Changes at a nanobody's interface with an Mrr-like domain protein

The target is a restriction system protein Mrr-like N-terminal domain-containing protein from Nitrobacteraceae, or possibly one domain of it: MKFVADRPYAKPEAAAKRLLEYALAIEDSQNRIHVEKVNCPFLFQDKASPAEYGAGIKWLIAEGLIQMHESGGHFTLTEKAKQNVC

The starting binder is a nanobody of 120 residues: EVQLVESGGGVVQPGGSLRLSCAASGFGKYVPMMYWYRQAAGIERELIAAINIGGTIHYVDSVKGRFTISRDNSENTMYLQMNSLRAEDTGLYYCATEGQRKKEGPLFYWGQGTLVTVSS

In silico complex, binder last:
């Protein structure tokens, strides 16, 4: 298996876990997490695609781990996400 | 209705400059994140720059120092000033943003693109 051809975030759960890592690093700053704090490192540093980002966010919402603001500009971690971290 | 409309593309010689615009409408009061992507023939769309409503900016290395992203929040319009253009900058330039549509969750919205051709 050649690592250059791999897409480590192709599965929605893998993308979601990576995005949650970024979000948890920021959570203590007011319970509001601006999307650029997770999507920019994911897209620019991790070289993930917009489709992988979208699938990861949908997975986080569906699992009840985040609540996205209506505008799409920020979200909060739910009690489920906070409970599993502690 | 959500719409993103790009403009400002054209034909330019190497070393030249172009300024692209992206007007966003239908997003309510503001558009939190706006992005520029480009797509050369035979290649997947490439993220090149992003800007948030507060003015925080990100670029990929290939455009740093040559491209400048900015936005006018009063008009919900984003700009891309492209200087020192090279043949490899040729492609279709898309603006994009994230938004939520009803109960469908977050969606990535795309414009139709504006063509940039850098050729002698």
């Amino acid at each position: 298996m050649k690592f250059v051809a791999d897409r480590p975030y192709a599965k929605p759960e893998a993308a979601a876990k990576r995005l949650l890592e970024y979000a948890l690093a920021i959570e203590d700053s007011q319970n509001r997490i601006h999307v650029e704090k997770v999507n920019c490192p994911f897209l620019f540093q991790d070289k993930a695609s917009p489709a992988e980002y979208g699938a990861g966010i949908k997975w986080l919402i569906a699992e009840g781990l985040i609540q996205m603001h209506e505008s799409g500009g920020h979200f909060t971690l739910t009690e489920k996400a906070k409970q599993n971290v502690c | 209705e959500v719409q993103l409309v790009e403009s400002g593309g054209g034909v330019v010689q190497p070393g030249g400059s172009l300024r692209l615009s992206c007007a966003a409408s239908g997003f309510g009061k503001y558009v939190p994140m706006m992005y520029w992507y480009r797509q050369a023939a035979g290649i997947e769309r490439e993220l090149i720059a992003a800007i948030n409503i507060g003015g925080t900016i990100h670029y990929v290395d290939s455009v740093k120092g040559r491209f400048t992203i900015s936005r006018d929040n009063s008009e919900n319009t984003m700009y891309l000033q492209m200087n020192s253009l090279r043949a490899e900058d040729t492609g279709l330039y898309y603006c994009a943003t994230e938004g939520q549509r009803k109960k469908e969750g977050p969606l990535f919205y795309w414009g139709q693109g504006t063509l940039v051709t850098v050729s002698s």

The site spans two helical stretches of the target and a loop. One stretch presents polar E36 and N39 alongside hydrophobic C40, L43 and F44, the other presents P50, Y53, I57 and I61, and the loop runs from H69 to G73. The nanobody covers this surface with all three CDRs and part of its framework. Numbering is sequential along each chain and follows no antibody scheme. All structures and outcomes here are computed predictions, not measurements. Each candidate is made from the best design so far, the parent.

The first candidate is Y30->F/P106->R. In the parent, Y30 of CDR1 hydrogen-bonds to target S71, and P106 of CDR3 rests against target I57 and I61. The pair is predicted to weaken binding, and no reliable pose emerges. A long, charged arginine probably suits the isoleucines poorly, though its effect cannot be separated from the loss of the tyrosine hydroxyl.

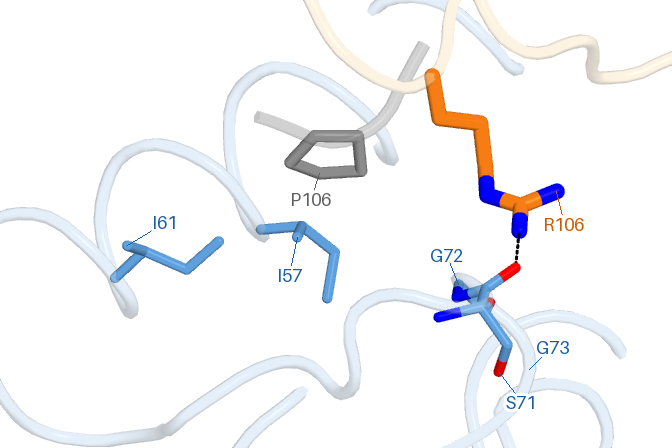
P106->R near target I57, I61 and S71 to G73, with the old side chain in gray, the new one in orange and target residues in blue. Each close-up shows one of several predicted models, with close polar atoms joined by dashes; only those that persist from model to model count as bonds in the text.

F108->M replaces a CDR3 ring that lies against target P50. The modelled interface deteriorates, leaving the nanobody's placement uncertain. Proline stacks well on aromatic faces, and a flexible methionine may be a poor substitute for that flat surface.

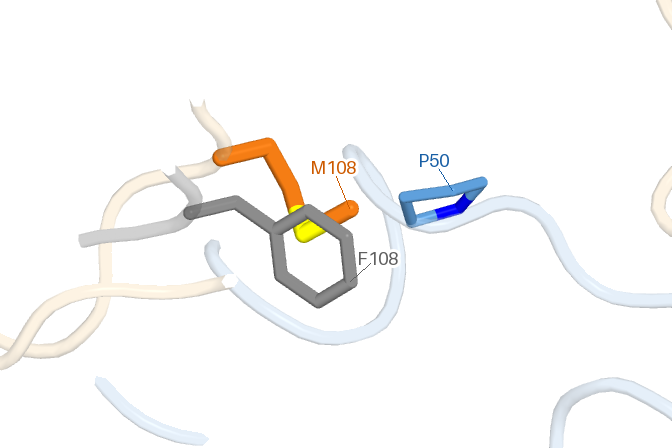
F108->M beside target P50.

M33->Y changes a CDR1 residue that touches target E36. It is predicted to destabilize the complex. There are no dependable new contacts to read, but a rigid, bulky ring may not fit where methionine can bend.

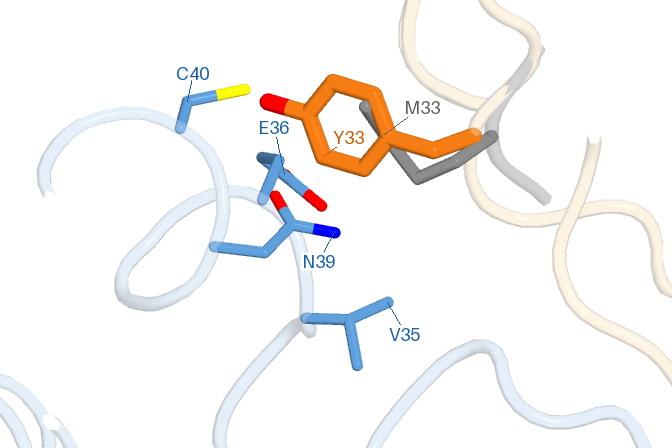
M33->Y laid onto the parent's pose, near target V35, E36, N39 and C40.

Y35->S/Q100->K alters CDR1's hydrogen-bond partner for target N39 and a CDR3 residue lying against target E70. The modelled interaction gets weaker, with no well-defined binding mode. Serine is probably too short to reach N39, and any attraction between lysine and E70 does not rescue the pair. Either change could be responsible.

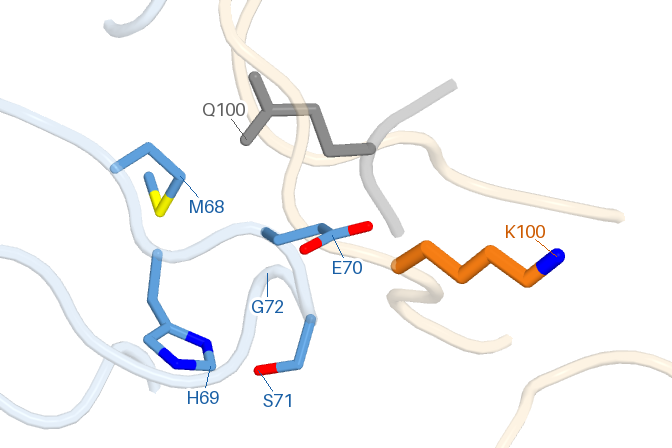
Q100->K laid onto the parent's pose, alongside target M68 to G72.

Y59->F removes the hydroxyl from a CDR2 residue that only grazes target F44. Predicted binding is about the same, so the parent stays. The phenylalanine is just as peripheral, which likely explains the tolerance. Elsewhere, binder M33, Q100 and P106 pick up target C40, G72 and M68 respectively, while binder Y30 loses its hydrogen bond.

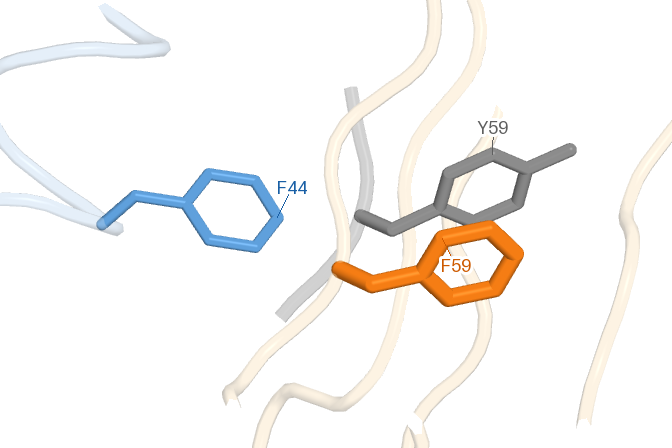
Y59->F beside target F44.

Y30->R replaces the tyrosine that leans on and hydrogen-bonds to target S71. The modelled interface holds level, and the change is not kept. Arginine finds no lasting partner, which suggests that the S71 bond contributes little.

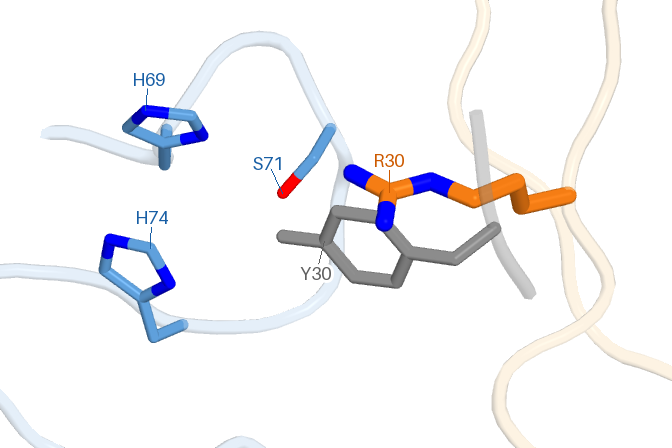
Y30->R near target H69, S71 and H74.

M33->Y/Y59->K changes the methionine against target E36 and the tyrosine at the edge of target F44. This candidate is predicted to impair binding and cannot be placed with confidence. Since M33->Y does the same alone, it is the likelier cause.

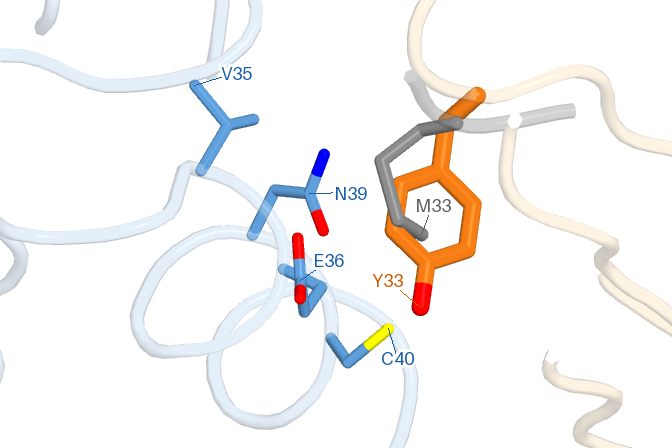
M33->Y among target V35, E36, N39 and C40.

H58->I swaps out a CDR2 ring that sits on target C40 and F44. The modelled interaction weakens, and the pose becomes unreliable. Isoleucine is more hydrophobic, so shape seems to matter on this patch: a flat ring may fit where a branched chain cannot.

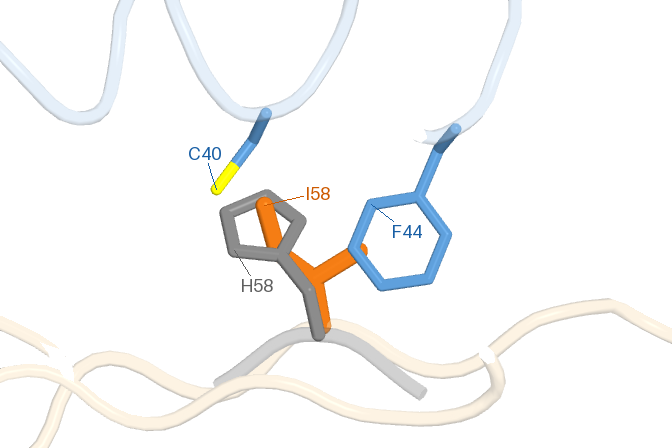
H58->I next to target C40 and F44.

Y35->E puts an acid in place of the tyrosine bonded to target N39. The change is predicted to destabilize the complex, and no clear arrangement results. Glutamate can accept a hydrogen bond, but it probably lacks the reach of tyrosine and brings charge close to target L43.

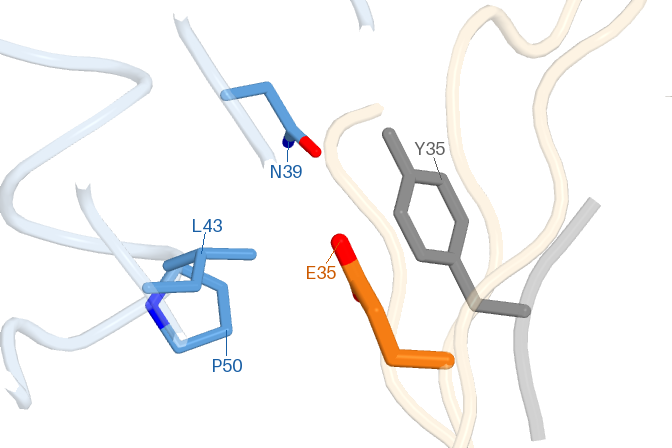
Y35->E near target N39, L43 and P50.

E98->V replaces a CDR3 glutamate that hydrogen-bonds to target N39 and contacts target Y53. Predicted binding hardly moves, and the parent is retained. Valine only brushes N39, while binder Y30 loses its hydrogen bond and binder P32 leaves target G73. The glutamate's bond may do little more than repay the cost of burying its charge.

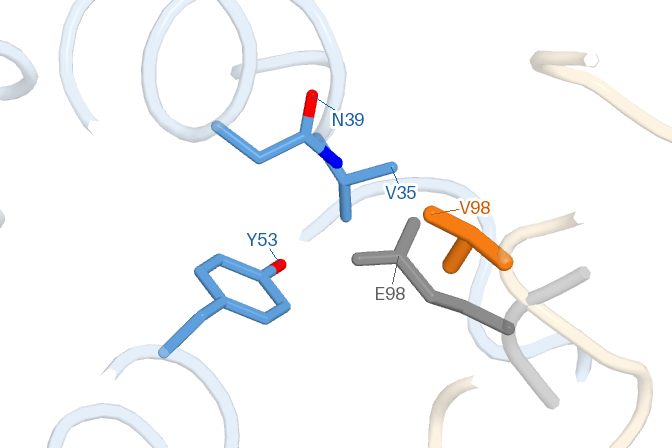
E98->V near target V35, N39 and Y53.

Y30->I/E98->V replaces two hydrogen-bonding side chains, the partners of target S71 and N39 respectively. The modelled interaction is about as strong as before, and neither change is carried forward. Binder I30 makes no consistent contact, V98 lies against target Y53, and Q100 reaches target M68. Neither polar bond appears essential.

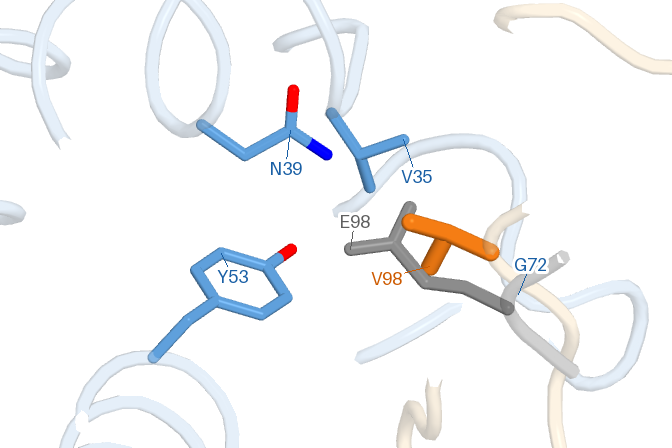
E98->V with target V35, N39, Y53 and G72.

F108->A cuts the ring on target P50 back to a methyl group. This is predicted to weaken binding and yields no trustworthy pose. Together with the methionine result, it suggests that P50 needs a broad aromatic partner.

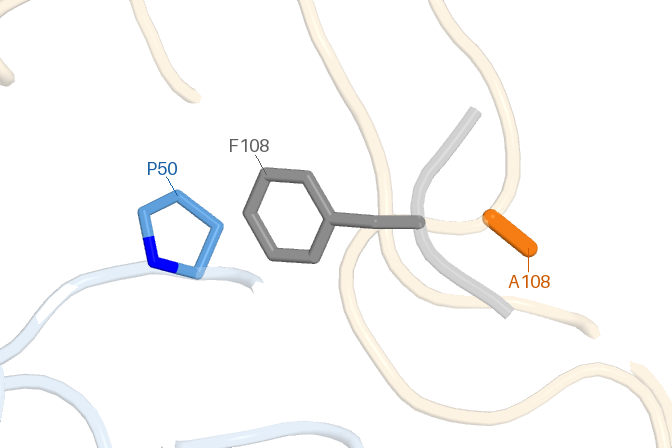
F108->A laid onto the parent's pose, beside target P50.

N52->H/Y59->R changes two CDR2 residues, one hydrogen-bonded to target E36 and the other skimming target F44. The predicted stability of the complex is essentially unchanged, so the parent stands. Histidine keeps the E36 bond and arginine has no steady partner, while binder Y30 trades its hydrogen bond for contact with target G73. Histidine apparently does much the same job as asparagine.

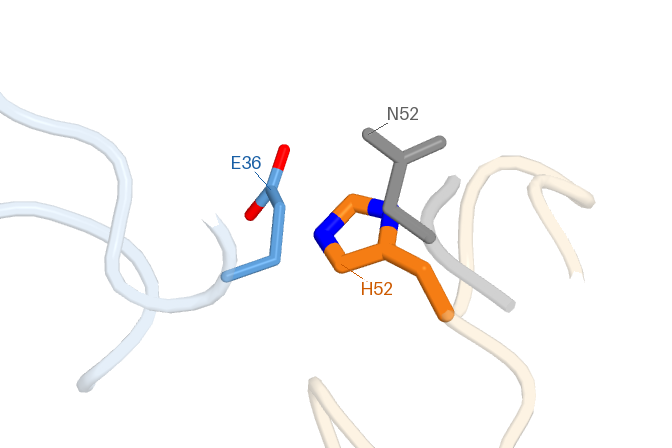
N52->H beside target E36.

Y59->G/F108->N removes the ring at the margin of target F44 and the ring on target P50. The modelled interface deteriorates, and the binding geometry is left in doubt. Position 108 is the likelier cause given its other variants, although glycine could also loosen CDR2.

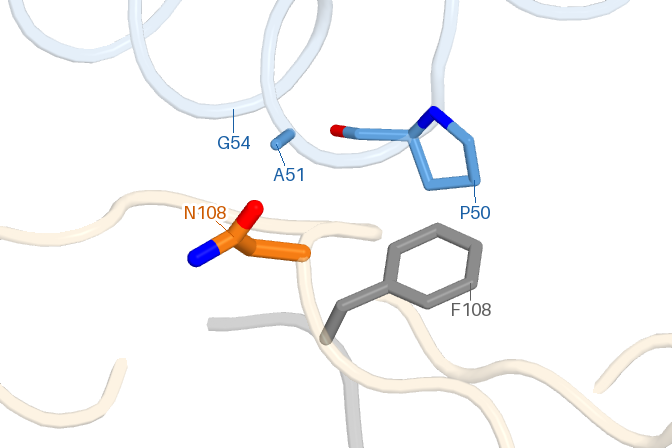
F108->N near target P50, A51 and G54.

E98->F/Q100->H places two rings in CDR3, where the glutamate meets target N39 and Y53 and the glutamine meets target E70. The pair is predicted to strengthen binding greatly, and this candidate becomes the parent. F98 lies against target P50 and Y53, while H100 hydrogen-bonds to the backbone of target E70 and fits along E70, S71 and G72. Binder P106 gains target G54, framework Y37 and W110 leave target P50, and binder Y30 loses its hydrogen bond. Phenylalanine plausibly covers a nonpolar surface that valine is too small to span, while histidine secures the loop. Neither change is tested alone, so the credit belongs to the pair.

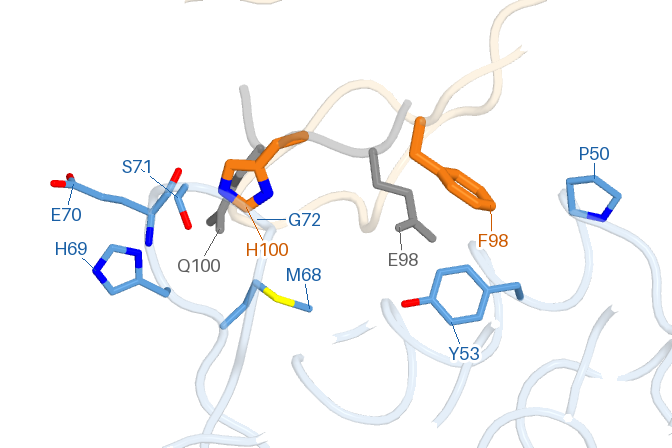
E98->F/Q100->H with target P50, Y53 and M68 to G72.

P106->I changes the proline that now nestles against target Y53, G54 and I57. It is predicted to impair binding. Isoleucine retains only I57, and binder H100 loses both its backbone hydrogen bond and its contact with target S71. Proline's rigidity probably holds CDR3 in a shape that positions H100.

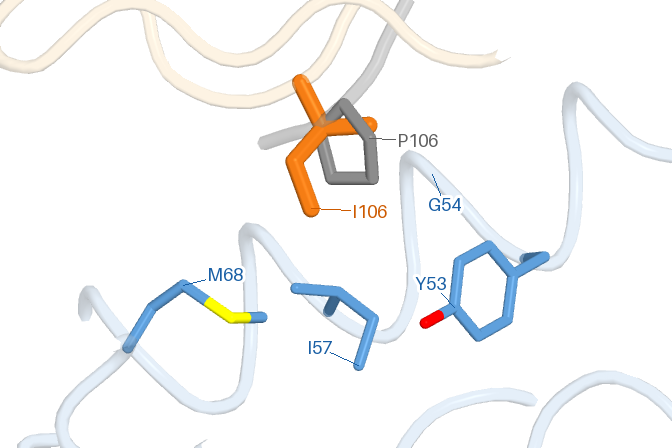
P106->I near target Y53, G54, I57 and M68.

T56->A trims a CDR2 residue with no regular contact on the target. The modelled interface is neither better nor worse, and the parent stays. Alanine is also out of contact, so the position probably has little say in the interface.

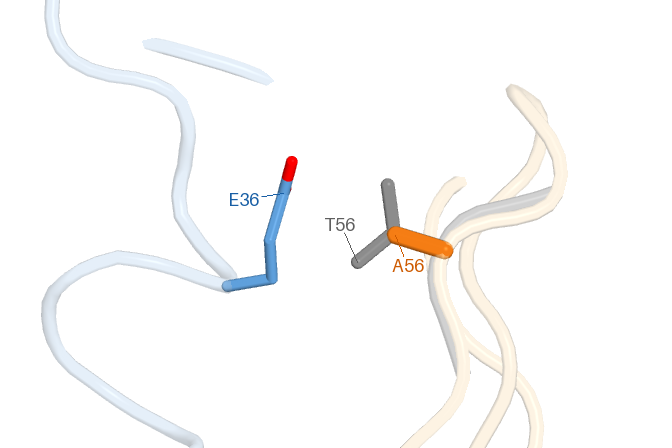
T56->A shown with target E36.

N52->S shortens the residue that touches and hydrogen-bonds to target E36. The modelled interaction gets stronger, making this the new parent. Serine still touches E36 but lacks the hydrogen bond, so the contacts do not explain the gain. A small side chain may let the surfaces settle more easily, although the larger histidine is tolerated in an earlier candidate.

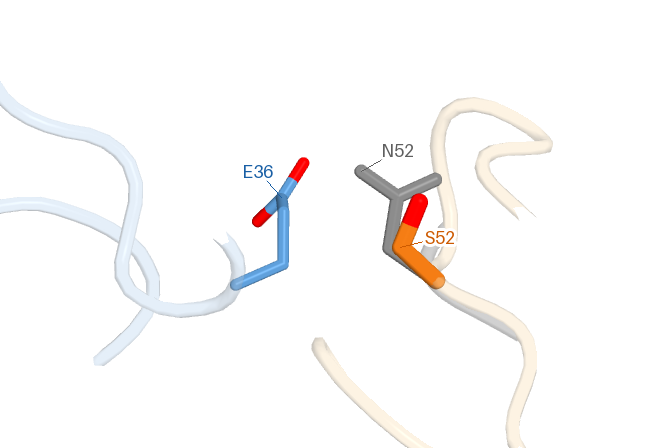
N52->S beside target E36.

M33->Y is now made in this parent, where the methionine still rests on target E36. It is predicted to destabilize the complex severely. Tyrosine keeps the E36 contact, but binder Y30 comes off target G73 and binder P106 comes off target G54. Losses in both CDR1 and CDR3 suggest that the ring nudges the nanobody out of its seat.

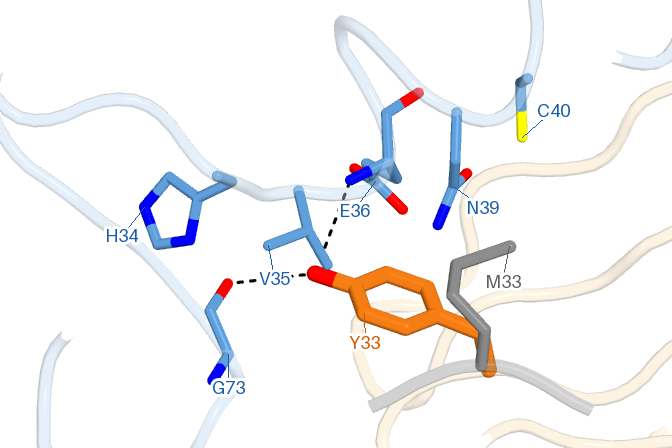
M33->Y among target H34, V35, E36, N39, C40 and G73.

The best design overall carries N52->S/E98->F/Q100->H: EVQLVESGGGVVQPGGSLRLSCAASGFGKYVPMMYWYRQAAGIERELIAAISIGGTIHYVDSVKGRFTISRDNSENTMYLQMNSLRAEDTGLYYCATFGHRKKEGPLFYWGQGTLVTVSS

It is predicted to bind far better than the starting nanobody, though confidence in its modelled interface is only moderate.

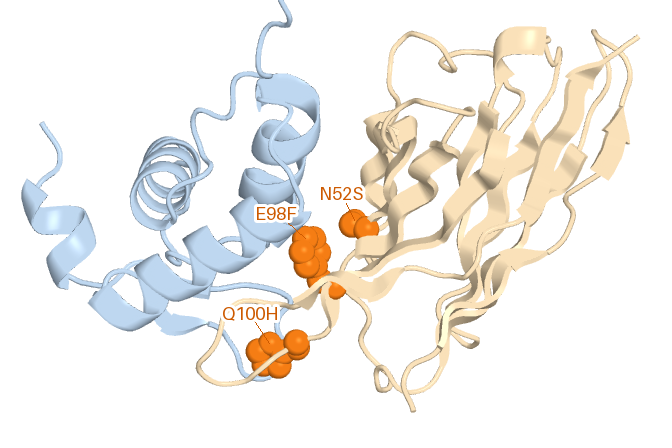
The whole final complex, with the target in pale blue, the binder in pale orange and the side chains that differ from the start as orange spheres.

Against this target, the predictions favor rings on the nonpolar helical surfaces and a few well-placed hydrogen bonds. In CDR3, that means phenylalanine at 98 over target P50 and Y53, paired with histidine at 100 on the backbone of target E70. It also means keeping binder F108 on target P50 and binder P106 on target Y53, G54 and I57. Binder H58, with the unvaried L47, A50 and V60, covers the patch around target F44, and binder Y35 supplies the bond to target N39. Next to target E36, the preference is for a flexible methionine at 33 and a small serine at 52.

The predictions argue against tyrosine at binder position 33, against giving up the rings at 35, 58 or 108, and against replacing the proline at 106. Binder positions 30, 56 and 59 appear more forgiving, but none of the changes tried there shows a predicted gain. The hydrogen bonds made by the original Y30, N52 and E98 need not be preserved, since the best modelled complex does without them.